The target is an alpha/beta hydrolase-fold protein from Micrococcales.

Target sequence: MTALMSITSPTWPAPDSPSRRPLLLLLHGYGADERDLAGLAPLLPIGVPWASVRAPLEMGFGGAAWFPLSPPTLDYSADAVRAATGDLWRWIDDHAPADAPLVPIGFSQGGLMALELLRTLPERIVGTVVLSGFVADVPDADDARLAEARPRVLWVRGDADAVIPPAQVARMERWLPMHASPSMRVHPGLGHGTDERVMADVVEFLEEIGVGTGA

Starting minibinder sequence: GAEEMAEFIALILADGNFSEEQLVGKMQRAYEHNPDFARLLMKFLAEEKPELEPAFEEFLASV

In silico complex, binder last:
Amino acid sequence: MTALMSITSPTWPAPDSPSRRPLLLLLHGYGADERDLAGLAPLLPIGVPWASVRAPLEMGFGGAAWFPLSPPTLDYSADAVRAATGDLWRWIDDHAPADAPLVPIGFSQGGLMALELLRTLPERIVGTVVLSGFVADVPDADDARLAEARPRVLWVRGDADAVIPPAQVARMERWLPMHASPSMRVHPGLGHGTDERVMADVVEFLEEIGVGTGA
Amino acid sequence: GAEEMAEFIALILADGNFSEEQLVGKMQRAYEHNPDFARLLMKFLAEEKPELEPAFEEFLASV
Repeated sequence: MTALMSITSPTWPAPDSPSRRPLLLLLHGYGADERDLAGLAPLLPIGVPWASVRAPLEMGFGGAAWFPLSPPTLDYSADAVRAATGDLWRWIDDHAPADAPLVPIGFSQGGLMALELLRTLPERIVGTVVLSGFVADVPDADDARLAEARPRVLWVRGDADAVIPPAQVARMERWLPMHASPSMRVHPGLGHGTDERVMADVVEFLEEIGVGTGA
Repeated sequence: GAEEMAEFIALILADGNFSEEQLVGKMQRAYEHNPDFARLLMKFLAEEKPELEPAFEEFLASV
């Protein structure tokens, strides 16, 4: 059991608050840390509460990981994914009001975590953003609820991304239309990262789902 | 091992949309935590992006 570290915006509500304001969860990639996506906060809608959560596994050079990955295929353990997802839900239960809807925004491995929150408790999620991410192929996943509900998901990637294997891209291309109402964006020349085009897509998506517009 | 992990992380960083300044900053922070691993990262990152080698040599000379 791991208590996760985090950075929160000044507007983040107390966990026992009756607040129902949507909350952004920034989930960093493999080997990164909670400062990486927090650095994008100035580009997010003003006043929307956000938290950047540090992954549970310290890697020894200042970076962290949600679960171990095996390059180049990005193999992982289903049990490790479940453990990280549990730690993240524990953080949410401890730090966020129970009635506040969540918008996970995850990069790379953090994008997989964003989808795991959606897959495990979709009732808490009002939108999901996956930046250069992939979806877990876990044997006992029950995605039937998502196939019926078809929640909103933004998936953005670069066509020059050399980190996410083609097999994982293909899996996302098959999985999302079956389980979500996706917006899919592919940016020419972008590698495994984010740029102004990616952030414009994020802001547009948040506006579409009513986050940051005073809704 | 350590070398395999450093090589993988360097690949991620090289393929990312990071400026030279951002990459040098990331290596400086890694060095503060684990100098030996940071040296491995800089080695593999310079193999992917040779233009970074002068900045890494300058940093390493300063520590």

Every structure and every verdict on binding here comes from computation, not measurement.

With the binder swap K26I, interaction with the target is predicted to be strongly disfavoured. K26, on helix 2, forms a salt bridge with target D36 that a short, uncharged isoleucine cannot make, and the variant has no reliable placement on the target. The starting sequence remains the best design so far.

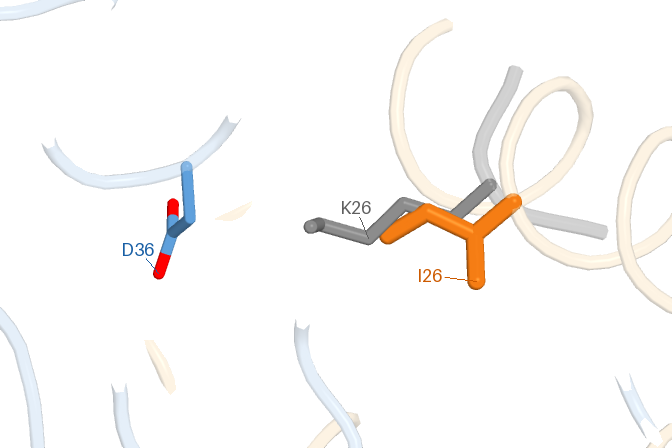
K26I beside target D36, with the old side chain in gray, the new one in orange and target residues in blue. The close-ups each come from a single predicted structure, whose polar contacts are dashed; only those that persist from model to model count as bonds in the text.

R29M, also on helix 2, seems to hurt predicted binding. Arginine sits near the like-charged target R35, whereas methionine rests against target F61 and G62. That looks attractive locally, but the binder shifts, trading contacts and losing the hydrogen bond from its N17 to target T194, which may outweigh the benefit.

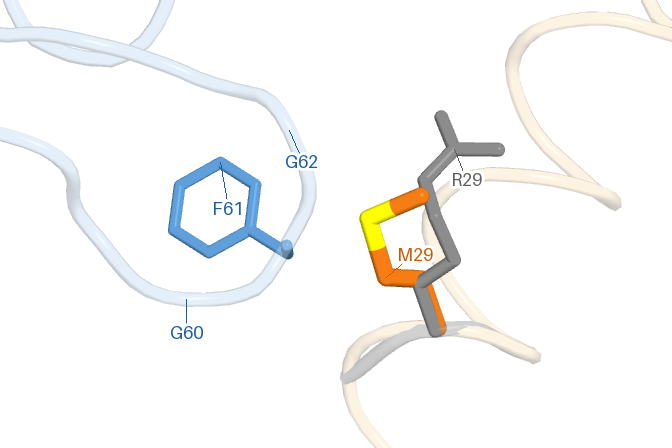
R29M with target G60, F61 and G62, the old binder superposed on the new pose.

N34E comes with a predicted loss of affinity. This loop asparagine only grazes target G60 and F61, yet with glutamate no convincing complex emerges. A charge may be unwelcome beside the aromatic ring, though such slight contact explains little.

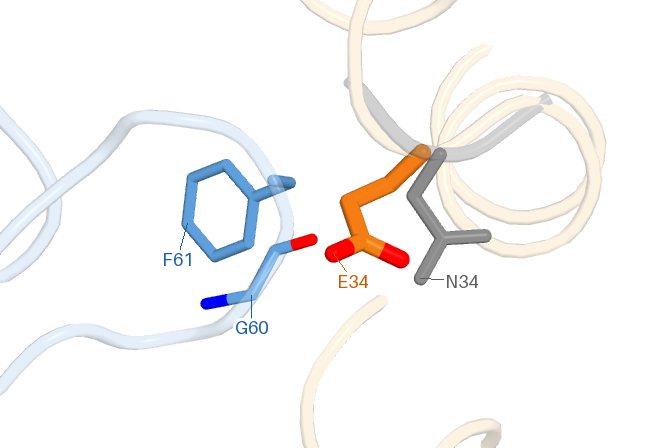
N34E with target G60 and F61, the variant superposed on the earlier pose.

Under I12L, the modelled interaction is heavily disfavoured. I12, on helix 1, lies against target V163, and with leucine the binding mode becomes uncertain. The two side chains match in size and are both hydrophobic, so the position of the branch probably matters.

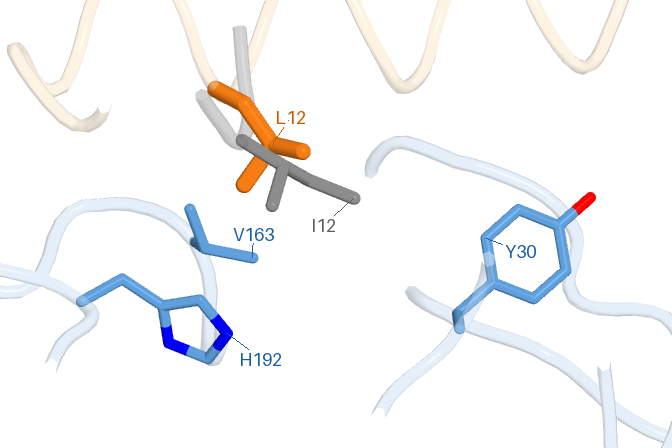
I12L among target Y30, V163 and H192.

F8R appears to do serious harm to computed binding. The helix 1 phenylalanine nestles against target Y30, P71 and L74, while the arginine variant finds no dependable fit. This largely nonpolar patch presumably offers a charged group little in return for the water it must shed.

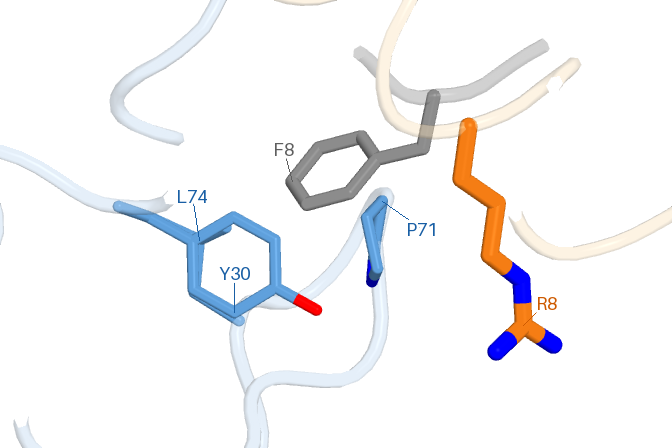
F8R with target Y30, P71 and L74.

For G16D, the prediction is essentially no change in affinity. The loop glycine brushes target H192, and aspartate just reaches target T194. Neither seems to contribute much, and the swap is not kept.

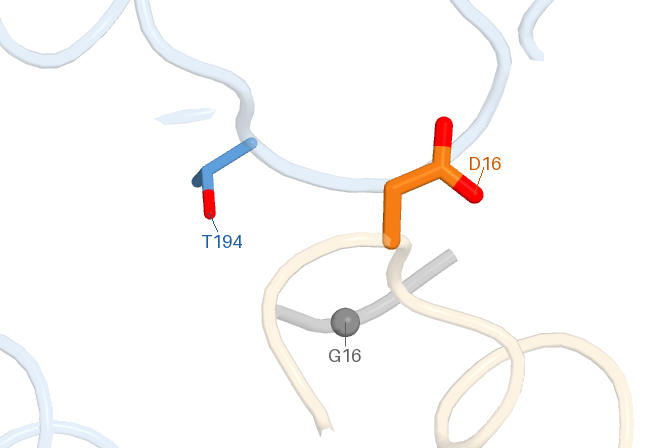
G16D near target T194, with the old binder overlaid on the new pose.

In the I12R variant, association is expected to be far less favourable. A long, charged side chain replaces the compact one that meets target V163, and the binder can no longer be placed with confidence. Both shape and polarity are likely at fault.

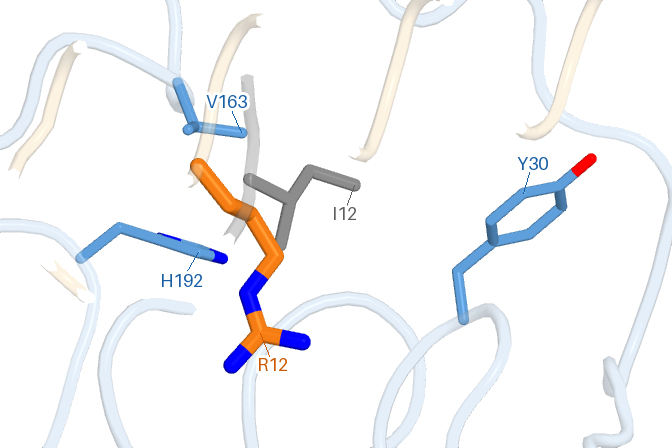
I12R with target Y30, V163 and H192.

D15T seems not to matter for predicted binding. D15, at the end of helix 1, touches target A162, G191 and H192 and hydrogen-bonds to the backbone there, but lies near the negative target D161. Threonine holds on to H192 as the binder shifts, gaining hydrophobic contacts along helix 1 while losing others, including its K26 salt bridge. Gains and losses may cancel, and D15 stays.

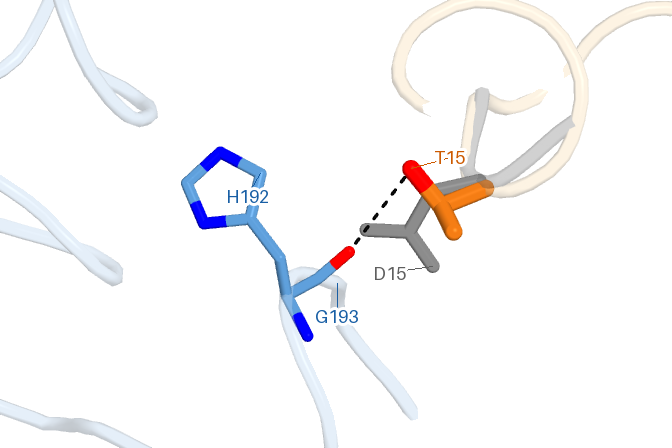
D15T with target H192 and G193, the old binder overlaid on the new pose.

K26M points to a drop in computed affinity, though a smaller one than K26I. Methionine mimics lysine's length and flexibility, which may soften the loss, but it cannot pair with the charge of target D36. Again the complex is poorly defined.

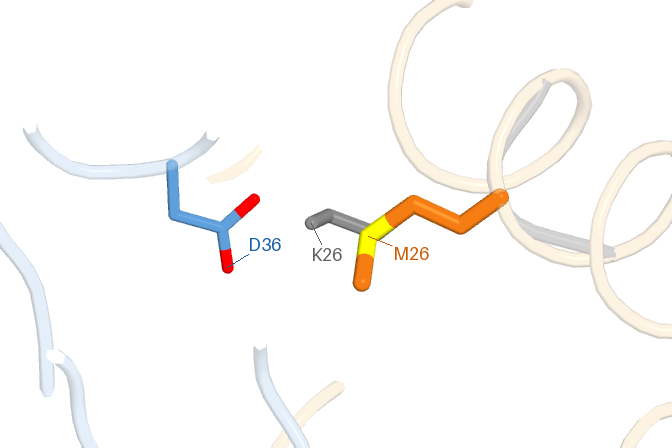
K26M beside target D36, with the variant overlaid on the earlier pose.

With N17L, the modelled interaction is about unaffected. The loop asparagine gives up its hydrogen bond to the backbone of target T194, and leucine instead leans on target L37, L40, F107 and T194. Binder I9 and I12 also reach target Y30, and binder K26 adds a salt bridge to target D33. These additions may only repay the lost bond, and the swap is set aside.

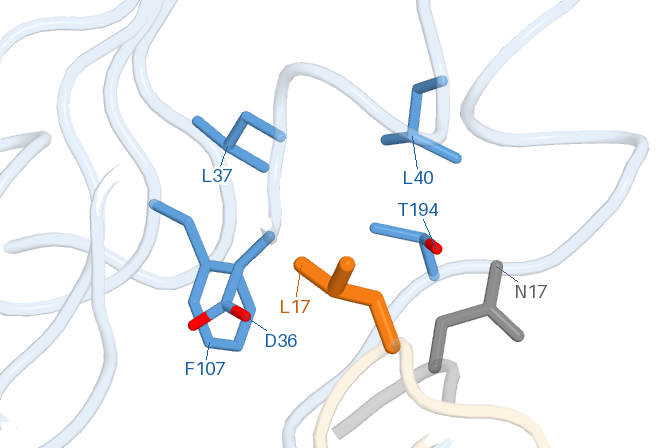
N17L with target D36, L37, L40, F107 and T194, the old binder superposed on the new pose.

I12S looks very damaging to predicted binding. Small, polar serine offers little surface to cover target V163, and no trustworthy arrangement results. With leucine and arginine also faring badly, the site appears to need isoleucine's particular shape.

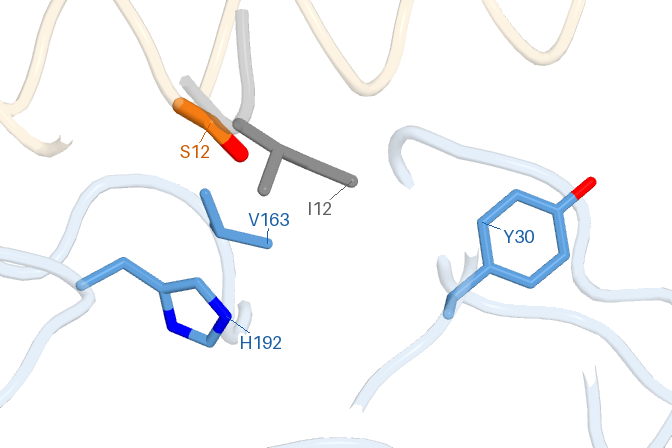
I12S near target Y30, V163 and H192.

F37D carries an expected affinity loss. F37, on helix 3, joins binder I9, A30 and H33 around target F61. Aspartate leaves the docking unresolved, plausibly because it replaces an aromatic wall of that cluster with a charge.

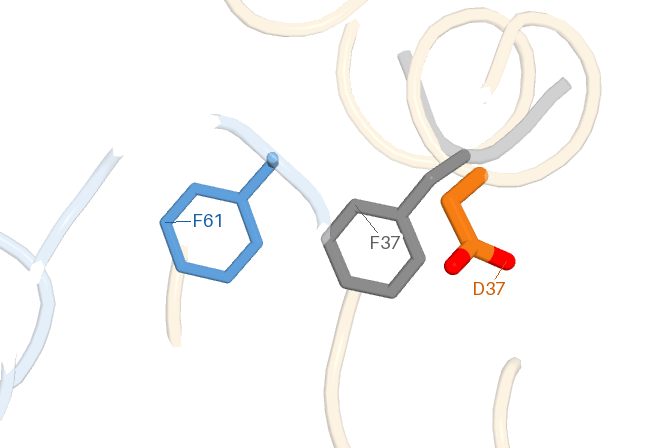
F37D beside target F61.

Under D15N, the computed interaction hardly changes. Asparagine removes the charge near target D161 and contacts target H192 and G193, but without aspartate's hydrogen bonds. Much as with threonine, the binder moves, picking up hydrophobic contacts and dropping the polar links made by its N17 and K26. It looks like another even trade, and the best design so far is still the starting one.

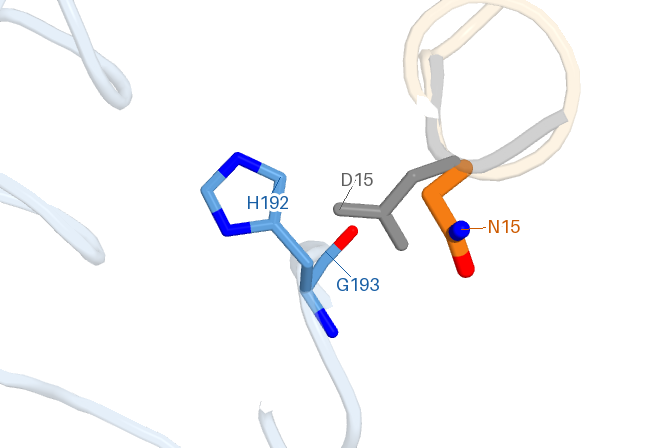
D15N with target H192 and G193, the old binder superposed on the new pose.

N17K seems to weaken predicted binding severely. The asparagine that bonds to the backbone of target T194 is gone, and the variant settles into no clear orientation. Lysine's charge may be a poor match for the nearby hydrophobic surface that leucine can use.

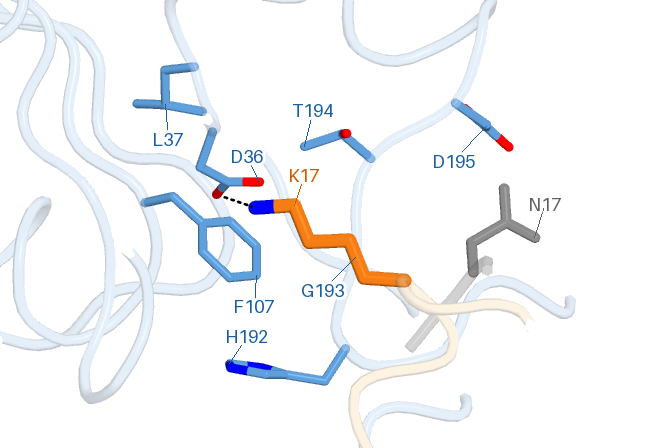
N17K amid target residues including L37, F107, T194 and D195.

P54E brings a predicted gain in affinity. Neither proline nor glutamate at this helix 4 position makes lasting contact with the target, so the interface does not explain it. Replacing proline may steady the helix, or the added charge may help indirectly. This variant becomes the best design so far.

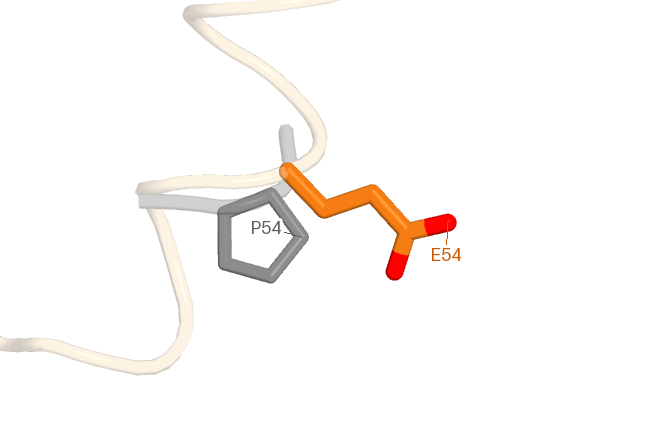
P54E, with no target residue near enough to draw.

With E48R added to P54E, interaction with the target is predicted to be strongly favoured. Position 48, on helix 3, has no persistent target partner before or after, although binder I9 gains a contact with target Y30. Reversing the charge might adjust how the binder's helices sit together, but that is conjecture. Both swaps are carried forward.

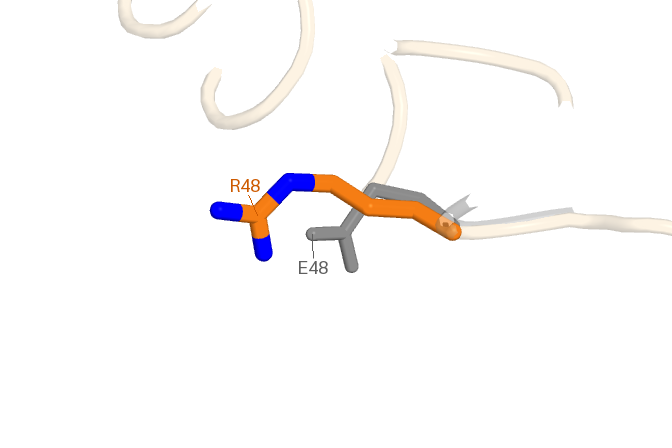
E48R, with no target residue within drawing range.

N17Y, made on that background, appears to hurt modelled binding badly. Tyrosine lies against target G193, T194 and D195 but loses the hydrogen bond to the T194 backbone, while binder M5 moves from target M59 to target Y30. Unlike leucine, the ring does not engage target L37, L40 or F107, so the lost bond may go uncompensated. N17 is retained.

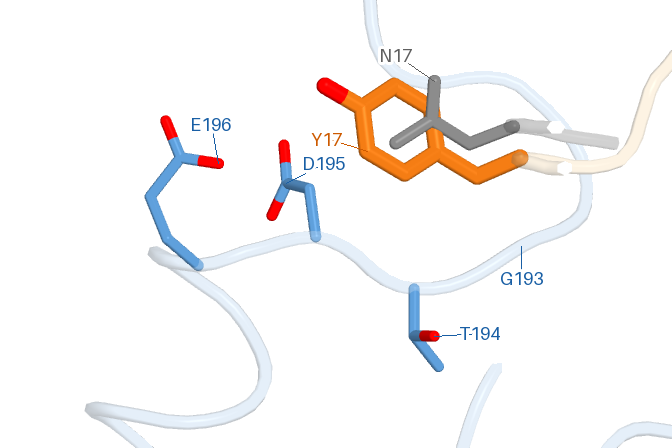
N17Y with target G193, T194, D195 and E196.

The best design overall combines E48R and P54E, and is predicted to bind far better than the start: GAEEMAEFIALILADGNFSEEQLVGKMQRAYEHNPDFARLLMKFLAERKPELEEAFEEFLASV

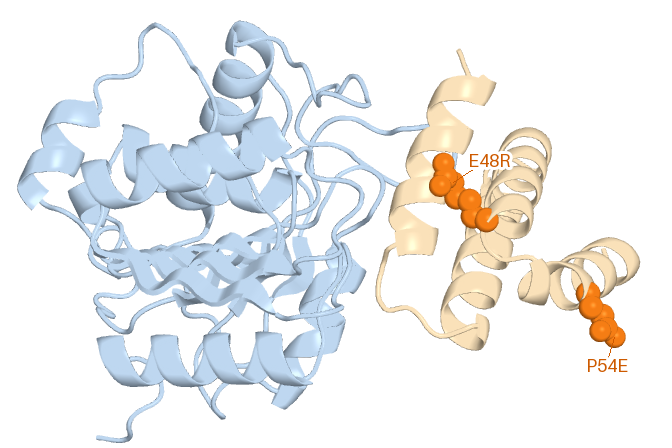
The final complex, with the target in pale blue, the binder in pale orange and the E48R and P54E side chains as orange spheres.

The predictions favour a binder that presents well-fitted hydrophobic side chains to this target's loops. That means an aromatic F8 against target Y30, P71 and L74, isoleucine at position 12 against target V163, and binder I9, A30, H33 and F37 gathered around target F61. Charges at binder positions 8, 12, 34 and 37 are best avoided, as are methionine at 29 and even the conservative leucine at 12.

Among the polar contacts, the models prefer a positive side chain at binder position 26 to meet target D36. Position 17 suits asparagine, bonded to the backbone of target T194; leucine does about as well, but lysine and tyrosine do much worse. Position 15 accepts aspartate, threonine or asparagine beside target H192, and position 16 tolerates aspartate. Away from the interface, the predictions favour arginine at 48 and glutamate at 54, which give the only improvements seen here and leave the original contact residues in place.